Interviewer: The target is an HTH domain-containing protein from Bacillota.

Target sequence: MRDEQLLAYLKGSCSGRKNRVGGTELERTLHVSGTDLRKLVNQLRRKTHPIASDRSGYFYATTAGEVYDTIRQLKRMAAGLEAAINGLERSMDRFREDEEAGHG

Starting binder sequence: DADEEEYFALLAEFEASVKRIAKKHPNNEKKAAKKNLAALSKLQAILEKEYPPQMDVLEPLLDKALAKLKKIIAESDDDDDDDD

Computed backbone of the complex, before any changes:
């Protein structure tokens, strides 16, 4: 299984923050695309494997703090992006709101 | 932390672009959609380059918004002038 290969590599070579590995290196090592790599990481996290990450790469967590830092960061980043996108969508919705009101 | 500060600064730049586009094209939905598509695509490219591991949570949000803008552009009757 490709996710088991990723898991074995992270546990064996990338344990702890100091040994984090970049996504590009994982793509090359495992012969997967960036999209597929992200799917595999998500699969491992859903199987409760403690795959941590930061901007620079992925690693197998050695502390609960590393896992919680990853979760907190991802949640904050997703919420911020959602908020920015909502602003864009509201700006576009105004064209439709004006059009709807004009028909009355 | 510095990584999150950079990330939120990128979001703020994007938000400023959205406001400028709305102000500049208040009566042209297609042109506003094309300009917003360009701004969002630029943000996506930067995030893919600078925050690759975080893209598994960010990419679905971006893809959904990009698709909505592309749909608006495709539904428009005319191609507006591209010389702005």
């Amino acid at each position: 299984m490709r996710d088991e290969q990723l898991l074995a590599y992270l546990k064996g070579s990338c344990s702890g923050r100091k040994n984090r590995v970049g996504g590009t290196e994982l793509e090359r090592t495992l012969h997967v695309s960036g999209t597929d790599l992200r799917k595999l990481v998500n699969q491992l996290r859903r199987k409760t494997h403690p795959i941590a990450s930061d901007r620079s790469g992925y690693f197998y967590a050695t502390t609960a703090g590393e896992v919680y830092d990853t979760i907190r960061q991802l949640k904050r980043m997703a919420a911020g992006l959602e908020a920015a996108i909502n602003g864009l969508e509201r700006s576009m919705d105004r064209f439709r709101e004006d059009e709807e009101a004009g028909h009355g | 932390d510095a990584d999150e500060e950079e990330y939120f600064a990128l979001l703020a730049e994007f938000e400023a672009s959205v406001k400028r586009i709305a102000k500049k094209h208040p009566n042209n939905e297609k042109k506003a959609a094309k300009k917003n598509l360009a701004a969002l695509s630029k943000l996506q490219a930067i995030l893919e380059k600078e925050y690759p591991p975080q893209m598994d949570v960010l990419e679905p949000l971006l893809d959904k918004a990009l698709a909505k803008l592309k749909k608006i552009i495709a539904e428009s009757d005319d191609d507006d002038d591209d010389d702005d």

Designer: Every structure and every effect on binding described here is computed, not measured.

Interviewer: The first variant puts lysine in place of the binder's Glu29, which lies against target Phe95 and forms a salt bridge with Arg96. What happens?

Designer: Predicted binding is essentially unchanged, so the starting design remains the incumbent, the one to beat. The lysine touches target Met92 and Phe95 and pairs with Glu99, while binder Glu75 also loses its bridge to Arg96. The new pairing may offset those losses.

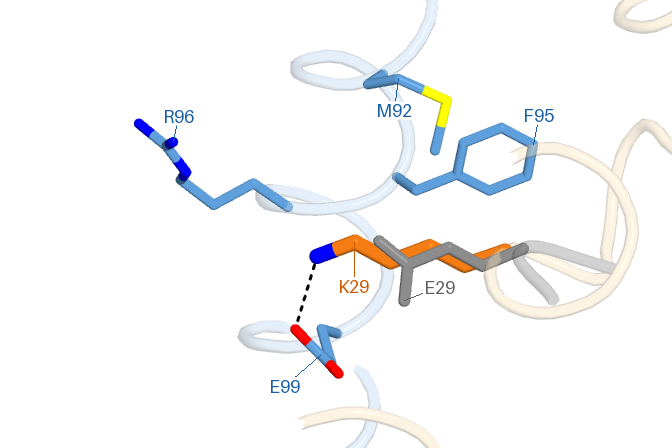
Lysine (orange) in place of binder Glu29 (gray), with target Met92, Phe95, Arg96 and Glu99 in blue. These views use one predicted model apiece and draw its polar contacts as dashes; the description keeps to bonds found in a majority of the models.

Interviewer: What about aspartate in place of Phe8, with lysine in place of Glu50? Phe8 rests on target Arg76, and Glu50 holds target Arg55 through a salt bridge and a backbone hydrogen bond.

Designer: Predicted affinity stays about level, and neither swap is kept. Asp8 bridges to Arg76. Lys50 retains the backbone bond but sets a positive charge beside Arg55, so a gain and a penalty may be cancelling.

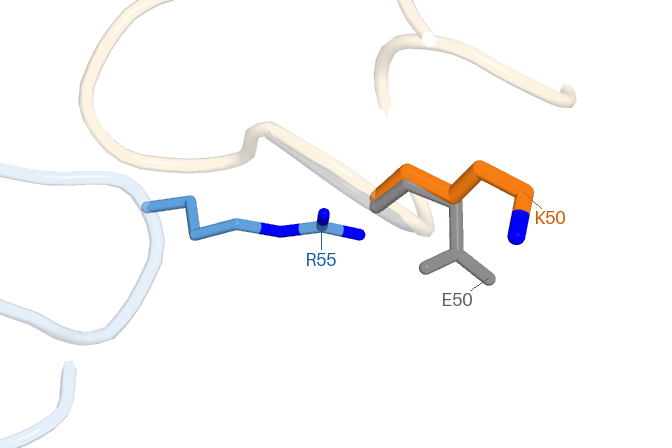
Lysine in place of binder Glu50, with target Arg55.

Interviewer: And tyrosine in place of Phe8, again at the contact with target Arg76?

Designer: The modelled interaction is about as strong as before, so the incumbent stays. Tyr8 hydrogen-bonds to the backbone of Arg76, and binder Gln54 to that of target Asp54, while binder Leu61 leaves target Glu82. These shifts seem to add up to little.

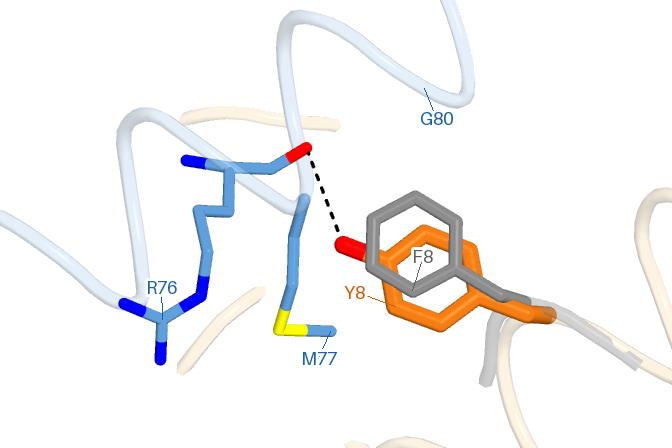
Tyrosine in place of binder Phe8, with target Arg76, Met77 and Gly80.

Interviewer: Take aspartate in place of Phe8, beside target Arg76, together with phenylalanine in place of Tyr51, a loop residue lying against target Arg55 and Met77.

Designer: Predicted affinity rises sharply, and this variant becomes the incumbent. Asp8 forms a salt bridge with Arg76, and Phe51 keeps both of the tyrosine's partners. Binder Glu4 now leans on Arg76, while binder Gln54 settles against target Gln73 and bonds to the backbone of target Asp54. Matching the arginine's charge may help, as may removing a hydroxyl that is costly to bury. Neither swap appears alone, so the credit belongs to the pair.

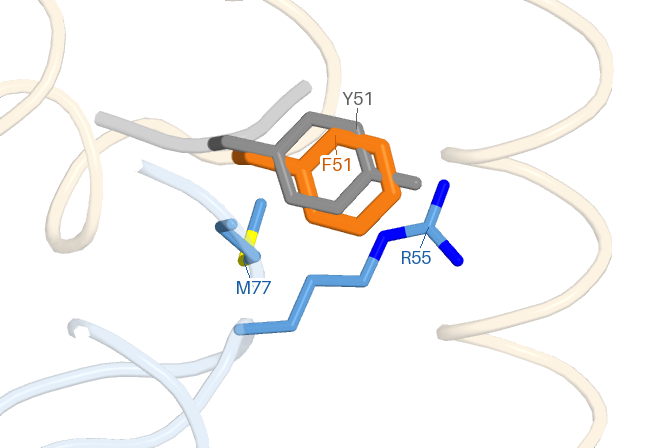
Phenylalanine in place of binder Tyr51, with target Arg55 and Met77.

Interviewer: Building on that, what does tryptophan do in place of Glu75, a third-helix residue paired with target Arg96?

Designer: It leaves predicted binding much the same and is not carried forward. The tryptophan finds no lasting contact, and binder Glu29 stops resting against Arg96. The Glu75 bridge appears to contribute little.

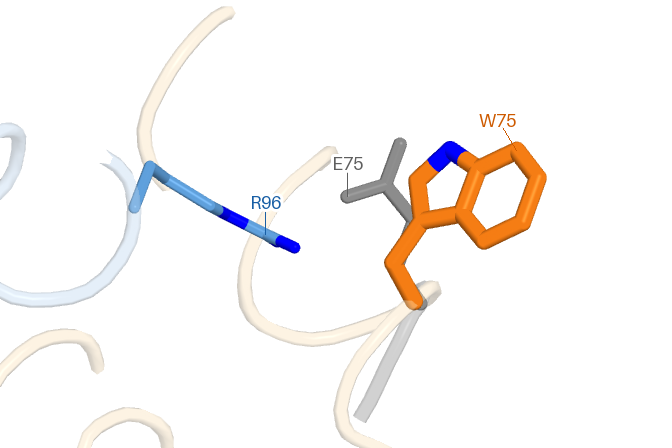
Tryptophan in place of binder Glu75, with target Arg96.

Interviewer: How about methionine in place of Glu6 and arginine in place of Ala32? Glu6 pairs with target Arg55, and Ala32 sits against target Met92 and Phe95.

Designer: The modelled interaction gets much weaker, and the incumbent stands. Met6 only grazes Arg55. Arg32 reaches Phe95 but not Met92, and binder Glu29 loses its hold on target Phe95 and Arg96. A long, positive side chain may crowd a spot suited to alanine, though the lost Glu6 bridge could also matter.

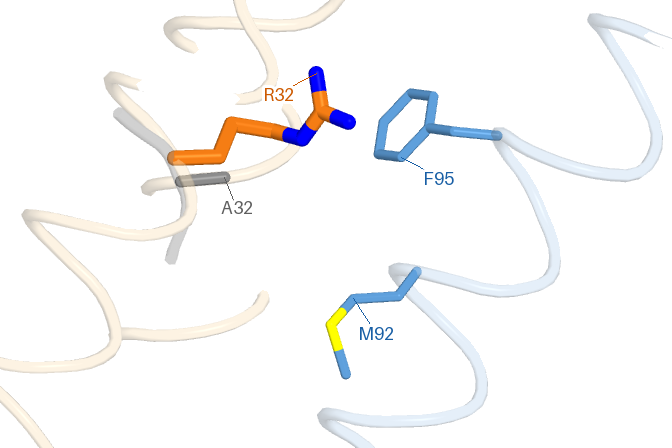
Arginine in place of binder Ala32, with target Met92 and Phe95.

Interviewer: Binder Pro53, at the start of the third helix, meets target Arg55, Gly57 and Tyr58. What comes of glutamine in its place?

Designer: Predicted binding is reduced, so proline stays. The glutamine keeps Gly57 and Tyr58 but misses Arg55. Binder Asp56 loses its contacts with Tyr58, and binder Gln54 no longer nestles against target Gln73. Proline's rigid ring probably helps position this whole stretch.

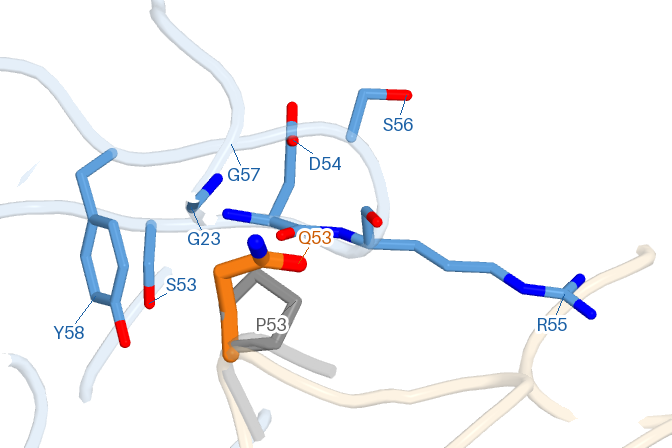
Glutamine in place of binder Pro53, with target residues including Arg55, Gly57 and Tyr58.

Interviewer: And tyrosine in place of Ile72, which touches target Met92?

Designer: Predicted affinity hardly moves, and the incumbent is retained. Tyr72 still touches Met92, although binder Ala32 loses that contact, and binder Glu29 and Glu75 give up interactions with target Arg96. The site seems to accommodate a ring without profiting from it.

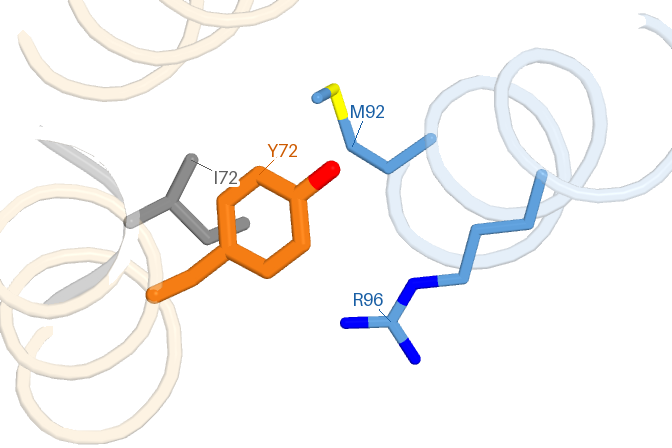
Tyrosine in place of binder Ile72, with target Met92 and Arg96.

Interviewer: In the first helix, binder Tyr7 lies against target Met77 and hydrogen-bonds to its backbone. What about glutamate in place of Tyr7?

Designer: That is predicted to impair binding, so it is dropped. Glu7 still contacts Met77 and bridges to target Arg76, and binder Leu58 picks up target Ala78. However, binder Phe51 leaves Met77, and binder Gln54 loses its hydrogen bonds to target Asp54 and Gln73. A salt bridge apparently cannot replace the network around the tyrosine.

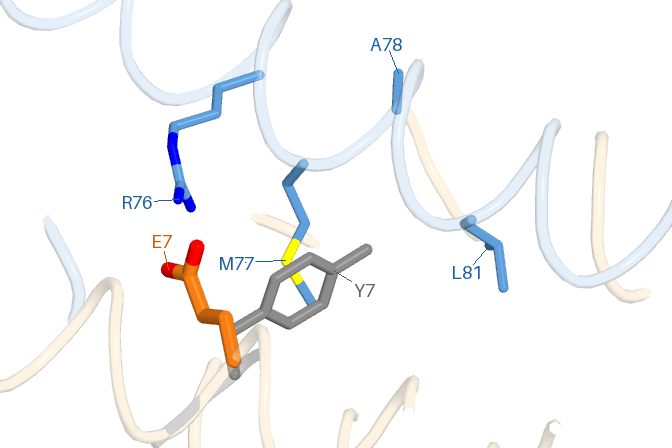
Glutamate in place of binder Tyr7, with target Arg76, Met77, Ala78 and Leu81.

Interviewer: Suppose proline goes in place of Glu4, which in the incumbent forms salt bridges with target Arg72 and Arg76.

Designer: Predicted affinity falls, and Glu4 is kept. Pro4 scarcely reaches Arg76, and binder Asp56 parts from target Tyr58. Beyond removing a charge, proline constrains the backbone and may alter how the start of the first helix sits.

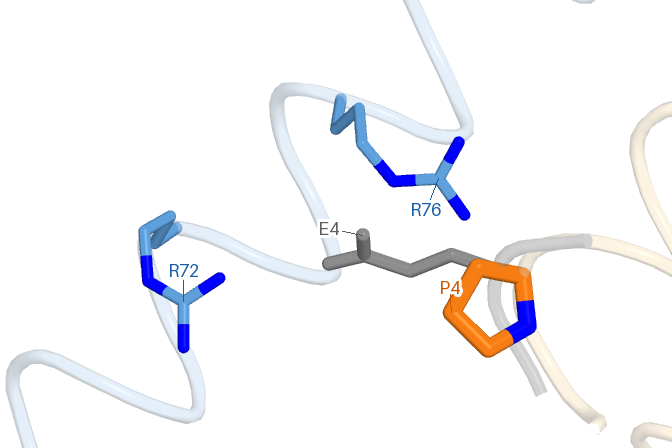
Proline in place of binder Glu4, with target Arg72 and Arg76.

Interviewer: What of glutamine in place of Glu6, a salt-bridge partner of target Arg55?

Designer: Predicted binding is effectively unchanged, as is the incumbent. Gln6 hydrogen-bonds to Arg55 instead. A neutral polar partner seems sufficient, perhaps because binder Asp3 and Glu50 already supply negative charge there.

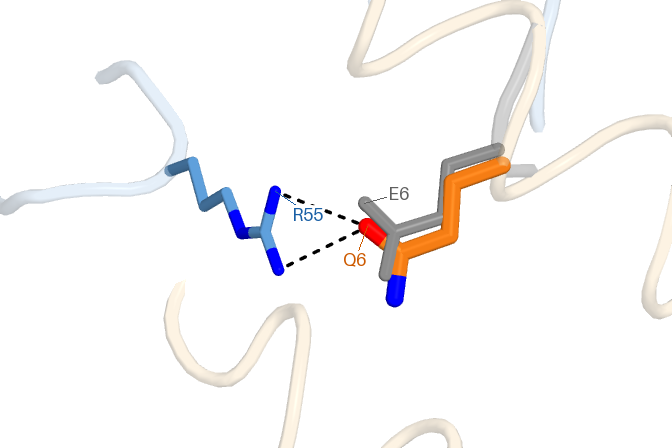
Glutamine in place of binder Glu6, with target Arg55.

Interviewer: Binder Asp56 touches target Arg38, pairs with Arg45, and both contacts and hydrogen-bonds to Tyr58. How does threonine in place of Asp56 fare?

Designer: The modelled interaction gets stronger, making this the incumbent. Thr56 gives up Tyr58 but keeps Arg38, hydrogen-bonds to Arg45, and adds contact with target Val41 and a backbone hydrogen bond to target Asn42. With both a methyl and a hydroxyl group, threonine plausibly suits this partly nonpolar, partly polar helix surface.

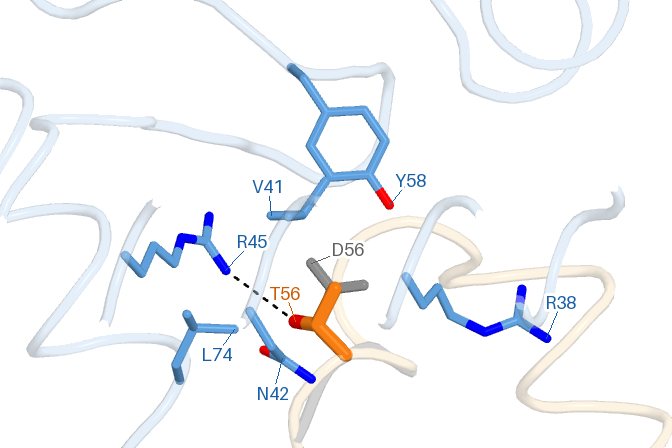
Threonine in place of binder Asp56, with target Arg38, Val41, Asn42, Arg45 and Tyr58.

Interviewer: From there, what about glutamine in place of Phe51, the ring against target Arg55 and Met77?

Designer: Predicted binding is far weaker, so phenylalanine stays. The variant cannot be placed reliably on the target, leaving its contacts unknown. Since tyrosine and phenylalanine both fit here, the loop probably depends on a large nonpolar ring.

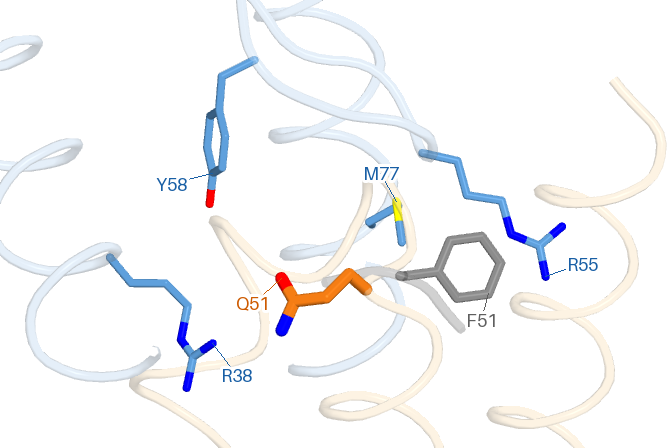
Glutamine in place of binder Phe51, overlaid on the incumbent's pose, with target Arg38, Arg55, Tyr58 and Met77.

Interviewer: And alanine in place of Glu4, which now leans on and pairs with target Arg76?

Designer: There is no real change in predicted affinity, and the swap is set aside. Ala4 makes only glancing contact with Arg76, so the bridge looks dispensable. That suggests proline's earlier cost comes from its backbone effects more than from the missing charge.

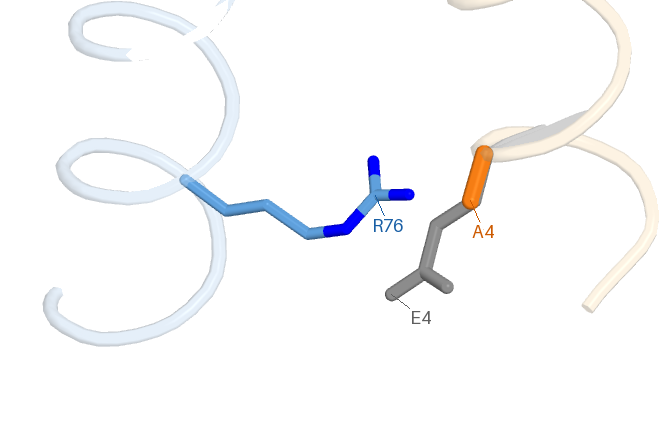
Alanine in place of binder Glu4, with target Arg76.

Interviewer: Binder Glu59 hydrogen-bonds to target Thr35 and pairs with Arg38. What follows from serine in its place?

Designer: The modelled interaction holds about steady, and the incumbent remains. Ser59 merely brushes Arg38, and binder Glu48 loses its own bridge to that arginine. These pairings may be worth little because water competes for the charges.

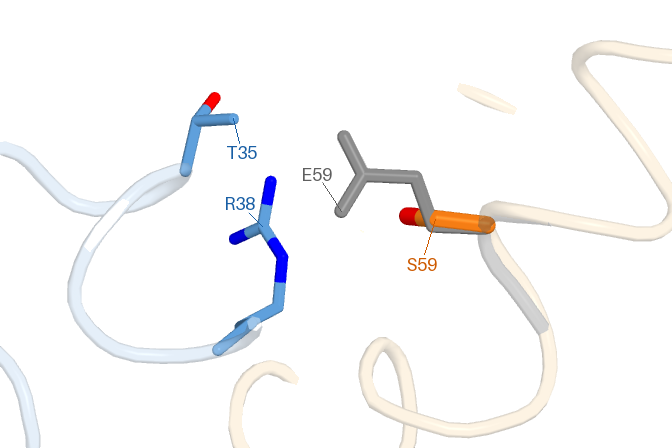
Serine in place of binder Glu59, with target Thr35 and Arg38.

Interviewer: How about arginine in place of Lys68, which forms a salt bridge with target Glu89?

Designer: Predicted binding is about the same, so lysine stays. Arg68 keeps the bridge and also lies along Glu89, while binder Leu61 slips off target Glu82. Either positive side chain seems to serve.

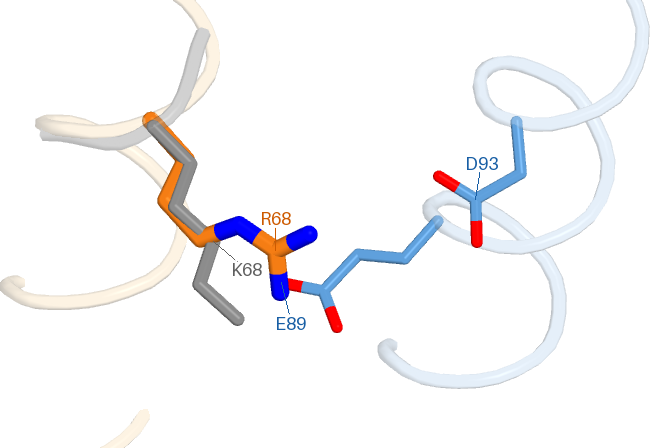
Arginine in place of binder Lys68, with target Glu89 and Asp93.

Interviewer: Consider lysine in place of Glu29 with glutamate in place of Leu58. Glu29 engages target Phe95 and Arg96, while Leu58 rests on target Met77 and Leu81.

Designer: Predicted affinity falls steeply, and both are discarded. Lys29 touches target Met92, Phe95 and Glu97, and Glu58 keeps Leu81 but trades Met77 for target Ala78. Binder Ala32 leaves Met92, and binder Gln54 loses contacts with target Asp54 and Gln73. Since Lys29 alone is neutral in the starting design, the likelier cause is Glu58 bringing charge into a hydrophobic patch, though the background differs.

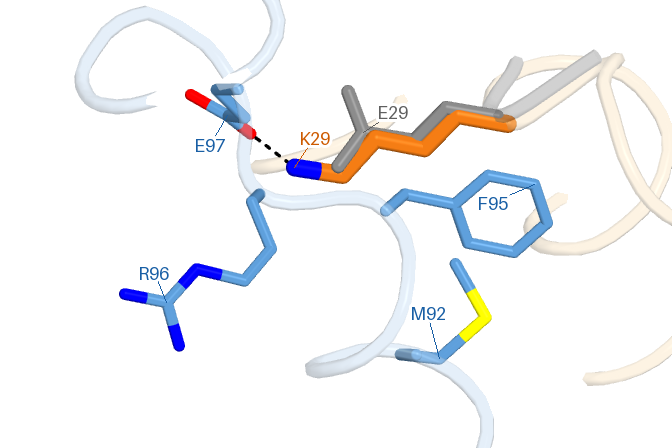
Lysine in place of binder Glu29, with target Met92, Phe95, Arg96 and Glu97.

Interviewer: What about serine in place of Ala32, which meets target Met92 and Phe95, plus lysine in place of Glu59, the partner of target Thr35 and Arg38?

Designer: Together they are predicted to impair binding severely, and the incumbent holds. No dependable arrangement of the complex emerges, so contacts cannot explain the result. Serine may be too polar for its nonpolar neighbours, and lysine may repel Arg38, but the effects cannot be separated.

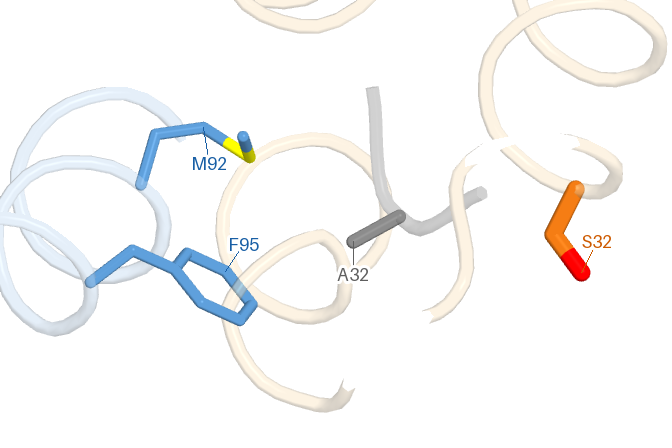
Serine in place of binder Ala32, overlaid on the incumbent's pose, with target Met92 and Phe95.

Interviewer: Which design comes out best?

Designer: The one with aspartate in place of Phe8, phenylalanine in place of Tyr51 and threonine in place of Asp56. Its predicted binding is far stronger than the starting design's, and its interface is modelled with confidence.

Its sequence is: DADEEEYDALLAEFEASVKRIAKKHPNNEKKAAKKNLAALSKLQAILEKEFPPQMTVLEPLLDKALAKLKKIIAESDDDDDDDD

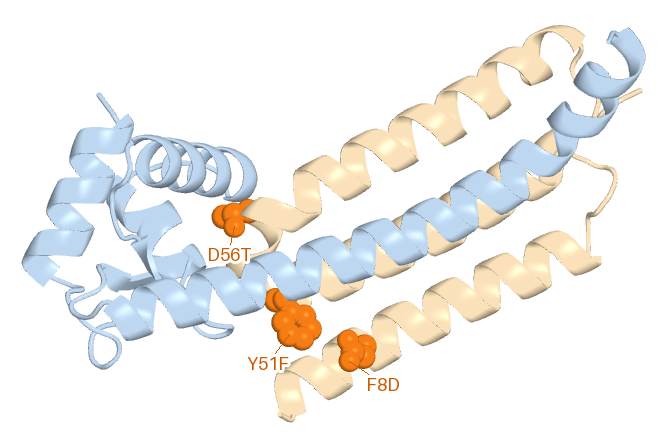
The final complex, with the target pale blue, the binder pale orange and the changed side chains Asp8, Phe51 and Thr56 as orange spheres.

Interviewer: So what does this target want from a binder?

Designer: The predictions favor a hydrophobic face along the target helix bearing Met77, Leu81, Leu88 and Met92. Binder Tyr7 and Leu58 belong to it, as do Leu11, Phe14, Leu61, Leu62 and Leu69, whose importance is inferred from contacts alone. Near target Arg55, they favor phenylalanine at binder position 51 and proline at 53. Aspartate at 8, facing target Arg76, does well in combination with Phe51. Threonine suits position 56, and small, nonpolar alanine looks safest at 32.

The salt bridges from binder positions 4, 6, 59 and 75 can each go at little predicted cost, and 68 accepts lysine or arginine. The models argue against proline at 4 and against trading the rings at 7, 51 or 53 for flexible polar side chains. Less certainly, since the evidence comes from paired swaps, they disfavor negative charge at 58, bulk or polarity at 32, and positive charge at 59, opposite target Arg38.